# Mutating a Minibinder Against a Viral Ubiquitin-like Domain-Containing Protein

The target is a ubiquitin-like domain-containing protein from an unclassified virus.

Target sequence: MQLFTRGLYKCTLDVTSDTTVIELFDMIMTKMSWVCREDVYIIHNGRVLDITSDMTISEAKIKQLATLDICGRLRGNCPKCNDVSNSITKNND

Starting binder: GLSMEEAFNIAKNIVSKETGEPIIAEEAMKYPSEYDYYGEYNEYHFYFDTKKYIGWAIYDVRKDILRVKVVRKQ

The predicted pose of the binder on its target:
């Protein structure tokens, strides 16, 4: 079955209904290895997927042609981040 | 506070300035905070691509704070 991603990385994934959420996350992180795993989470249908679960894609109710939102966290220092600039802007001038 | 459009434009300019590259793809989305499990959509997320970089930004609507990160693709 096909899944699509958007957000941090846009791609197409070819998986089975028996693929686990952990395996799905691993496939995504392989495609964007320059981003720290700890900085990434996935939203589907407005909910964060539990990447610690051995739940399958079928059990998570992820269907053919679903879009996954690949989201970034803003953490402290990350050793994999090359030429990283973090800016914090407040609207108080 | 900032509207979604205002926060987006500020974040886009920061990413463009930090990377020194034109933005080639962009998305703006409303998401619940990862830590506000039962909350409303309190964050705006912005994602940017340049030739060499991925950028993202999170505007916290309640705190009126915009945070931006840029990572080199390799």
């Amino acid at each position: 079955m096909q899944l699509f991603t958007r957000g941090l990385y846009k791609c197409t994934l070819d998986v089975t209904s028996d693929t686990t959420v952990i395996e799905l996350f691993d496939m995504i992180m392989t495609k964007m290895s320059w981003v720290c795993r700890e900085d990434v989470y996935i939203i589907h249908n407005g909910r964060v997927l539990d990447i610690t679960s051995d739940m399958t894609i079928s059990e998570a109710k992820i269907k053919q042609l679903a879009t996954l939102d690949i989201c970034g966290r803003l953490r402290g220092n990350c050793p994999k981040c090359n030429d990283v600039s973090n800016s914090i802007t407040k609207n108080n001038d | 506070g900032l509207s979604m459009e205002e926060a987006f434009n500020i974040a886009k300019n920061i990413v463009s300035k930090e990377t020194g590259e034109p933005i080639i793809a962009e998305e703006a989305m409303k998401y619940p905070s990862e830590y506000d499990y039962y909350g409303e959509y309190n964050e705006y997320h912005f994602y940017f691509d340049t030739k060499k970089y991925i950028g993202w930004a999170i505007y916290d609507v309640r705190k009126d704070i915009l945070r931006v990160k840029v990572v080199r693709k390799q």

All structures and effects on binding described here are computed, not measured.

## E27A, Y31W and Q74R

These substitutions are predicted to reduce affinity sharply. In the starting binder's first strand, E27 lies against target R6 and hydrogen-bonds to the backbone of target G7, while Y31 rests on target I43, D69 and C71 and hydrogen-bonds to D69. The mutant cannot be placed reliably, but removing the carboxylate and hydroxyl plausibly costs those bonds. The starting binder remains the incumbent, the design to beat.

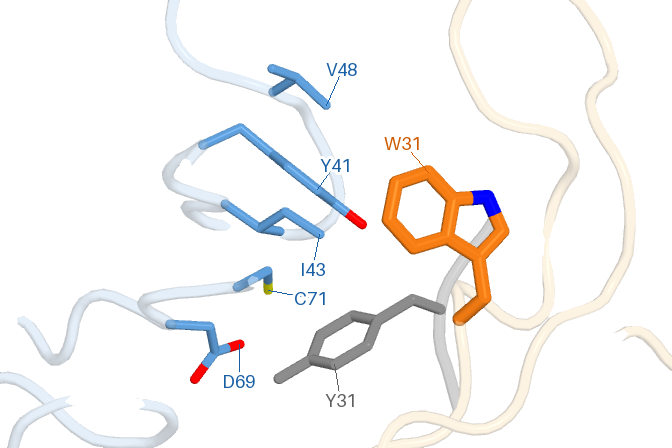
Y31W is shown with the old side chain in gray, the new one in orange, and target Y41, I43, V48, D69 and C71 in blue. Each close-up shows one of several predicted models, with close polar atoms joined by dashes; the discussion ignores those that don't recur across predictions.

## P32T, Y37E and K69Y

With these mutations, predicted binding appears greatly diminished. The incumbent's P32 and Y37 only graze the target, whereas K69, in the fourth strand, forms a salt bridge with target D39 and contacts target L74 and C81. Losing that lysine is a reasonable suspect, though the mutant's pose is too uncertain to tell.

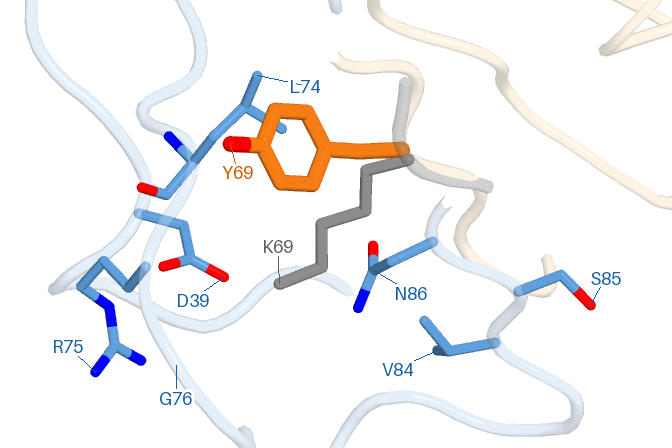
K69Y is laid onto the earlier design's pose, beside target D39, L74, R75, G76, V84, S85 and N86.

## D64N and V68I

This pair has essentially no effect on modelled binding and is not kept. Binder position 68 still hydrogen-bonds to target S87 through the backbone, which needs no particular side chain. Binder N64, like the aspartate, only brushes the target's tail.

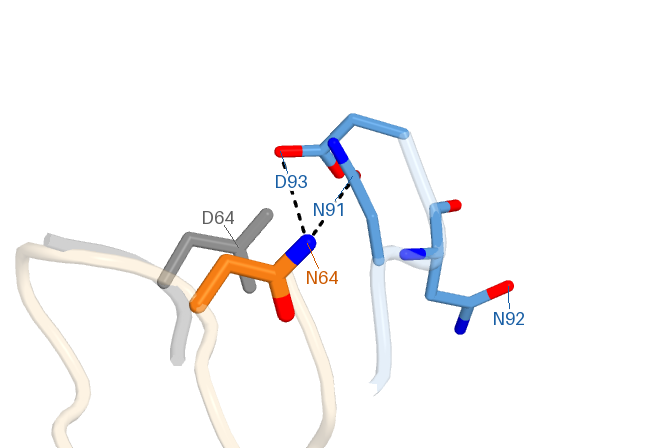
D64N is shown with target N91, N92 and D93.

## E18L, I54V and K73I

These substitutions enhance predicted affinity, and the mutant becomes the incumbent. Binder positions 54 and 73 contact target W34 before and after, and uncharged isoleucine may suit its indole ring better than lysine. In the binder's helix, L18 now grazes target N86. Elsewhere, binder D49 gains a salt bridge with target K10, while binder W56 loses a hydrogen bond to the backbone of target R73. No single mutation can take the credit.

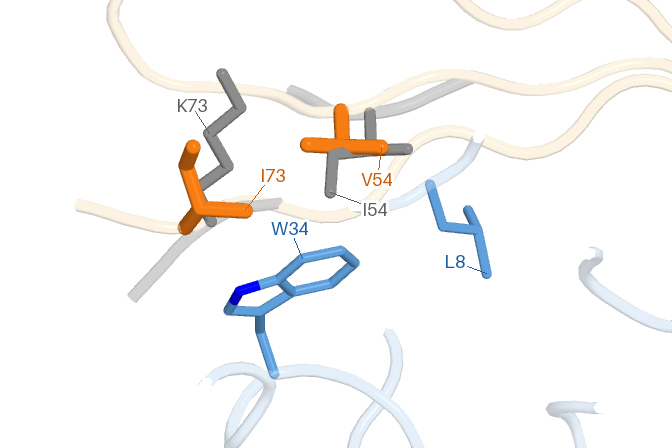
I54V and K73I are shown with target L8 and W34.

## L66N and I73E

In the presence of this pair, computed binding appears diminished. Binder position 66 loses its backbone hydrogen bond with target I88, and binder Y47 loses its bond to the backbone of target G72. Glutamate at 73 still meets target W34, but a carboxylate is probably a poor partner for that ring.

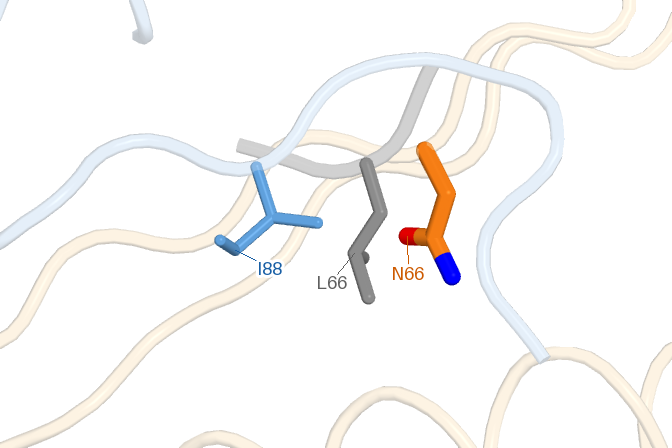
L66N is shown with target I88.

## L18V, V68A and I73V

These mutations leave predicted binding about the same, so the incumbent stands. The smaller side chains keep the same partners: V18 grazes target N86, A68 bonds to it through the backbone, and V73 rests on target W34. The extra bulk seems dispensable.

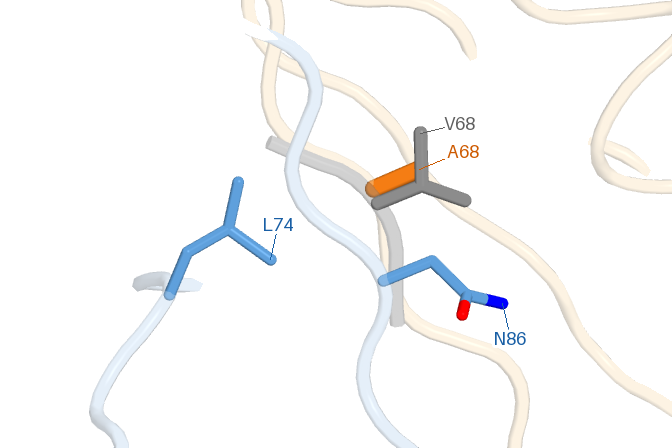
V68A is shown with target L74 and N86.

## Y47M and V71F

The two substitutions greatly reduce modelled affinity. In the binder's second strand, methionine keeps the tyrosine's contacts with target G7 and L8 but lacks its hydrogen bond to target G72. Binder F71 reaches beyond target W34 to V35 and C81, yet binder V54 loses touch with W34, perhaps crowded out. Touching more residues does not guarantee a better fit.

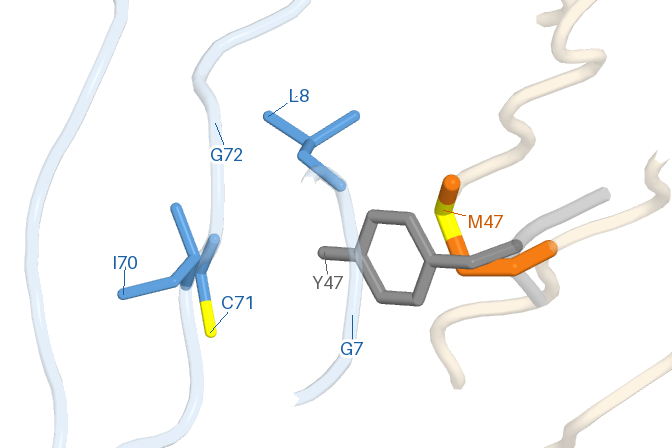
Y47M is shown with target G7, L8, I70, C71 and G72.

## Y31G, E34F and V70E

With these mutations, binding appears weaker in the prediction. Glycine gives up the tyrosine's hold on target I43, D69 and C71, a likely cost. Binder F34 still lies against target Y41 and R73 but cannot form the glutamate's salt bridge with R73, and position 70 loses a light contact with target V84.

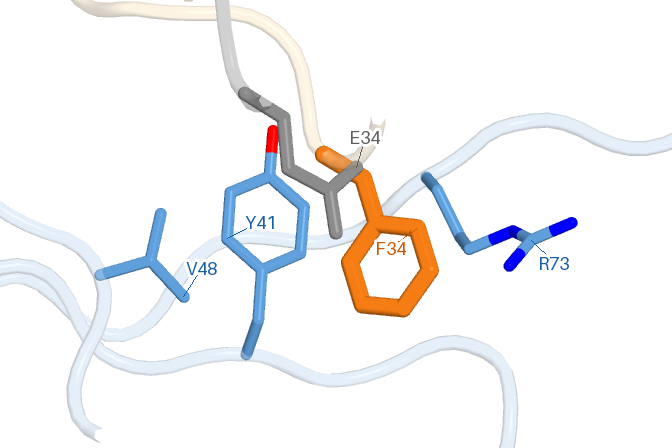
E34F is shown with target Y41, V48 and R73.

## E27D, D64N and I73K

This combination is predicted to weaken binding severely. The shorter D27 loses the glutamate's contacts with target R6, G7 and K10. Nearby, binder D49 loses its salt bridge to target K10, and binder Y47 its bond to target G72. Lysine also returns a charge beside target W34. Since D64N was tolerated earlier, suspicion falls on the other two mutations.

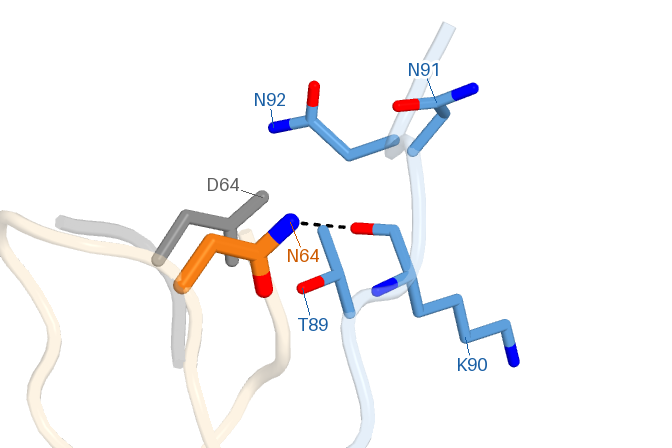
D64N is shown with target T89, K90, N91 and N92.

## Y37W, E43A and R72I

These substitutions lower computed affinity. Binder I72 gains a backbone hydrogen bond with target N82, while W37 and A43 make no lasting contact. Binder Y31 lets go of target D69, however, and binder E34 of target Y41. These indirect losses may outweigh the new contacts.

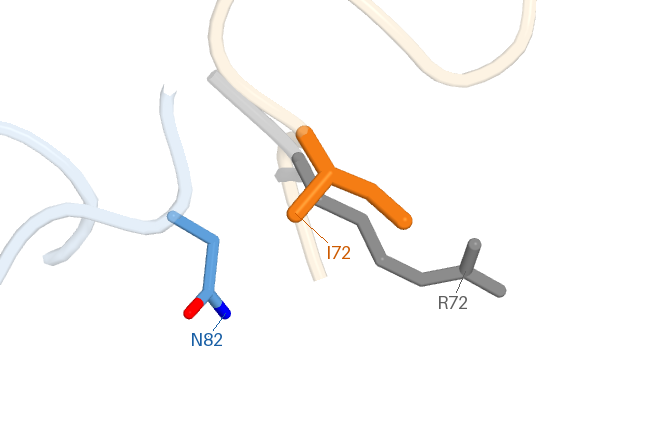
R72I is shown with target N82.

## E34L, L66M and I73F

In the presence of these mutations, modelled binding appears far weaker. Leucine at 34 forfeits the salt bridge with target R73, and the backbone bond from binder position 66 shifts from target I88 to T89. Binder F73 still contacts target W34. Disturbed strand pairing may contribute, but the contacts do not clearly explain so large a drop.

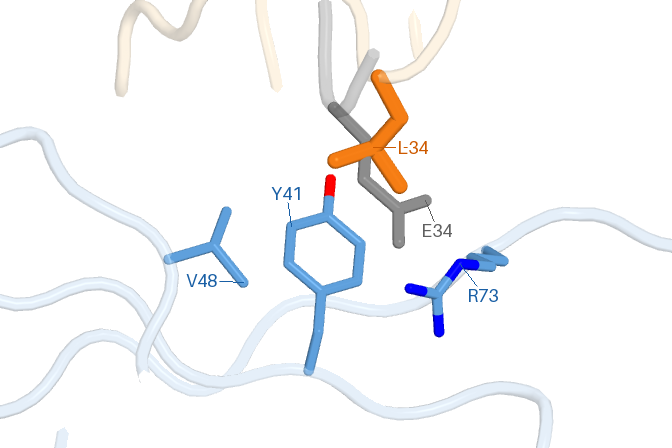
E34L is shown with target Y41, V48 and R73.

## E26Y, E27D and A57L

These mutations improve predicted binding and are carried forward. This time D27 keeps the contacts with target R6, G7 and K10 and adds a salt bridge to K10, which binder A25 and, lightly, Y26 also touch. Binder L57 makes no lasting contact, but its neighbour W56 regains the bond to target R73. E27D also appeared in a much poorer mutant, so its value seems to depend on the accompanying mutations.

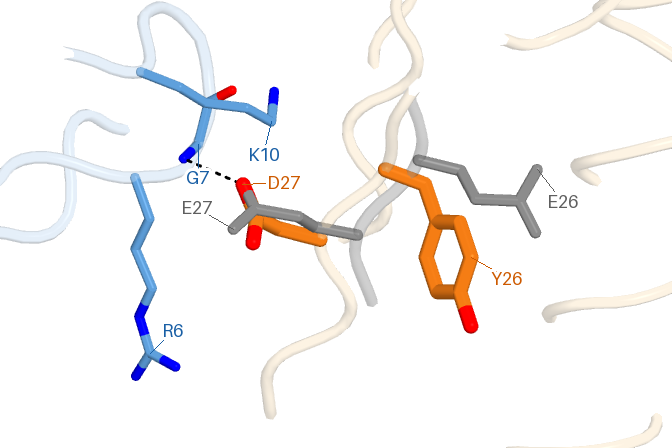
E27D and E26Y are shown with target R6, G7 and K10.

## E34D and G55A

The two substitutions are predicted to enhance affinity, giving a new incumbent. Neither new residue steadily touches the target, and D34 gives up the contact with target Y41 and the salt bridge with target R73. The benefit may be indirect: binder W56 gains a hydrogen bond to the backbone of target G72, and binder V70 settles against target V84. Alanine, being less flexible than glycine, may steady the strand that carries W56.

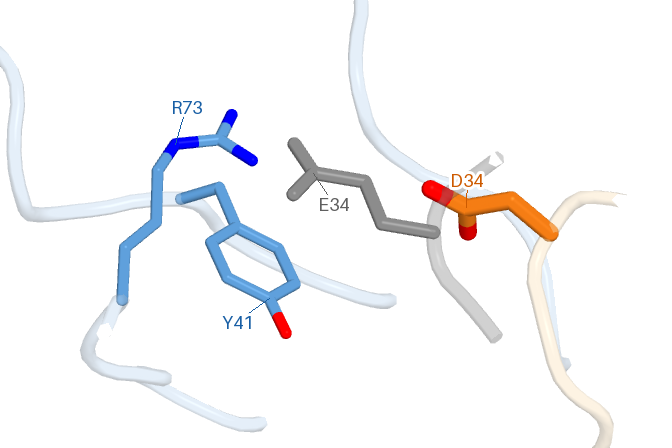
E34D is shown with target Y41 and R73.

## I14L and Y47G

With this pair, computed binding appears drastically diminished, and no reliable pose emerges. The incumbent's I14 only skims target I88, whereas Y47 lies against target G7, L8 and C71 and bonds to G72. Deleting that side chain is the likelier cause.

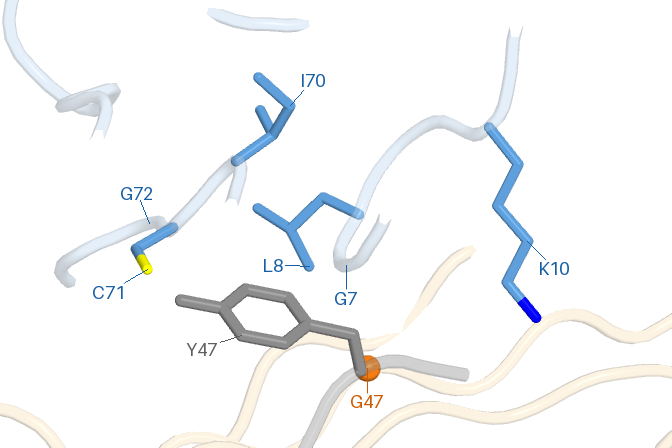
Y47G is shown with target G7, L8, K10, I70, C71 and G72.

## F8L and A25N

These mutations have little effect on predicted binding and are not kept. Binder position 8 has no lasting target contact in either form, and N25 touches target K10 as alanine did. Contacts from binder W56 to target R73 and from binder V70 to target V84 lapse without an evident net cost.

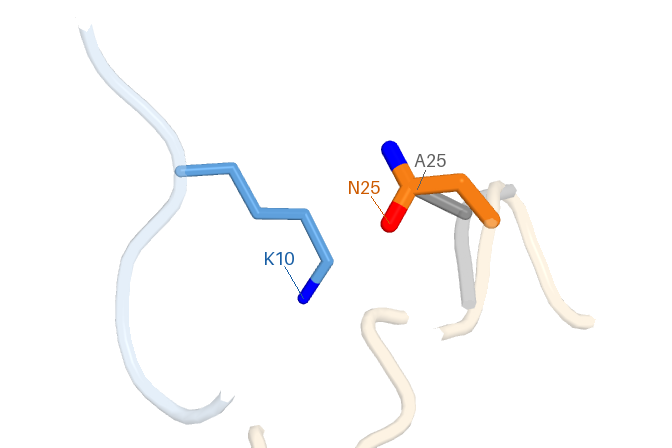
A25N is shown with target K10.

## Y47F, K51E and Y53S

These substitutions sharply reduce expected affinity. The incumbent's K51 has no stable partner and Y53 only grazes target D83, which points toward the missing hydroxyl at 47 and its bond to target G72. The mutant cannot be placed with confidence, though, and the charge reversal or the loss of the ring at 53 could also matter.

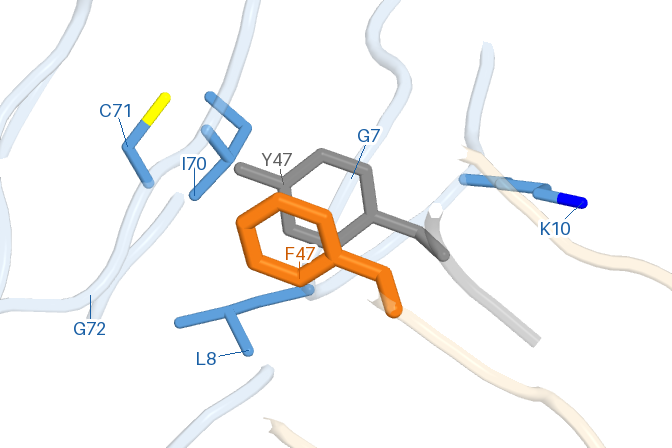
Y47F is shown with target G7, L8, K10, I70, C71 and G72.

## The resulting binder

The best design carries E18L, E26Y, E27D, E34D, I54V, G55A, A57L and K73I. Its predicted binding is far better than the starting binder's, and its interface is modelled with confidence.

Final sequence: GLSMEEAFNIAKNIVSKLTGEPIIAYDAMKYPSDYDYYGEYNEYHFYFDTKKYVAWLIYDVRKDILRVKVVRIQ

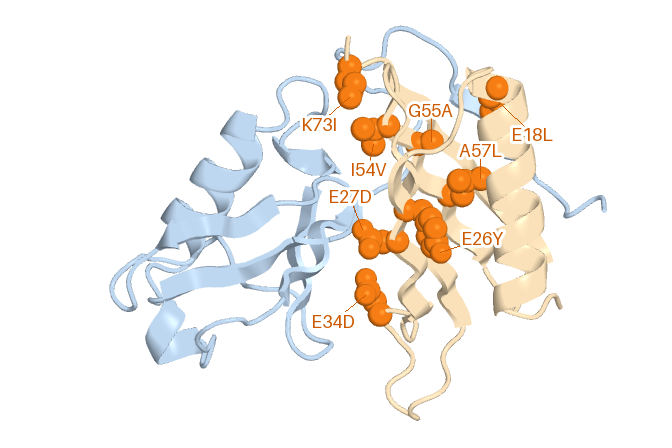
The whole final complex is shown with the target in pale blue, the binder in pale orange, and side chains that differ from the start as orange spheres.

## What this target wants from a binder

The predictions favor aromatic side chains that both pack and hydrogen-bond: binder Y31 against target I43, D69 and C71, binder Y47 against target G7, L8 and G72, and binder W56 against target L8 and G72 through L74. Every mutant that replaces either tyrosine fares worse, although none changes it alone.

Around target K10, they favor acidic residues at binder positions 27 and 49. Around target W34, they favor modest aliphatic side chains: valine at 54 and 71, and isoleucine or valine at 73. The binder's fourth strand pairs with the target's tail through its backbone, so position 68 accepts alanine, valine or isoleucine. Binder K69, against target L74 and C81, seems worth keeping, whereas the salt bridge from position 34 is dispensable.

With the caution that all these mutations came in groups, the predictions argue against a charge at binder position 73, phenylalanine at 71 or 73, large hydrophobic residues at 34, alanine at 27, and replacements of L66 that disturb its backbone pairing with target I88.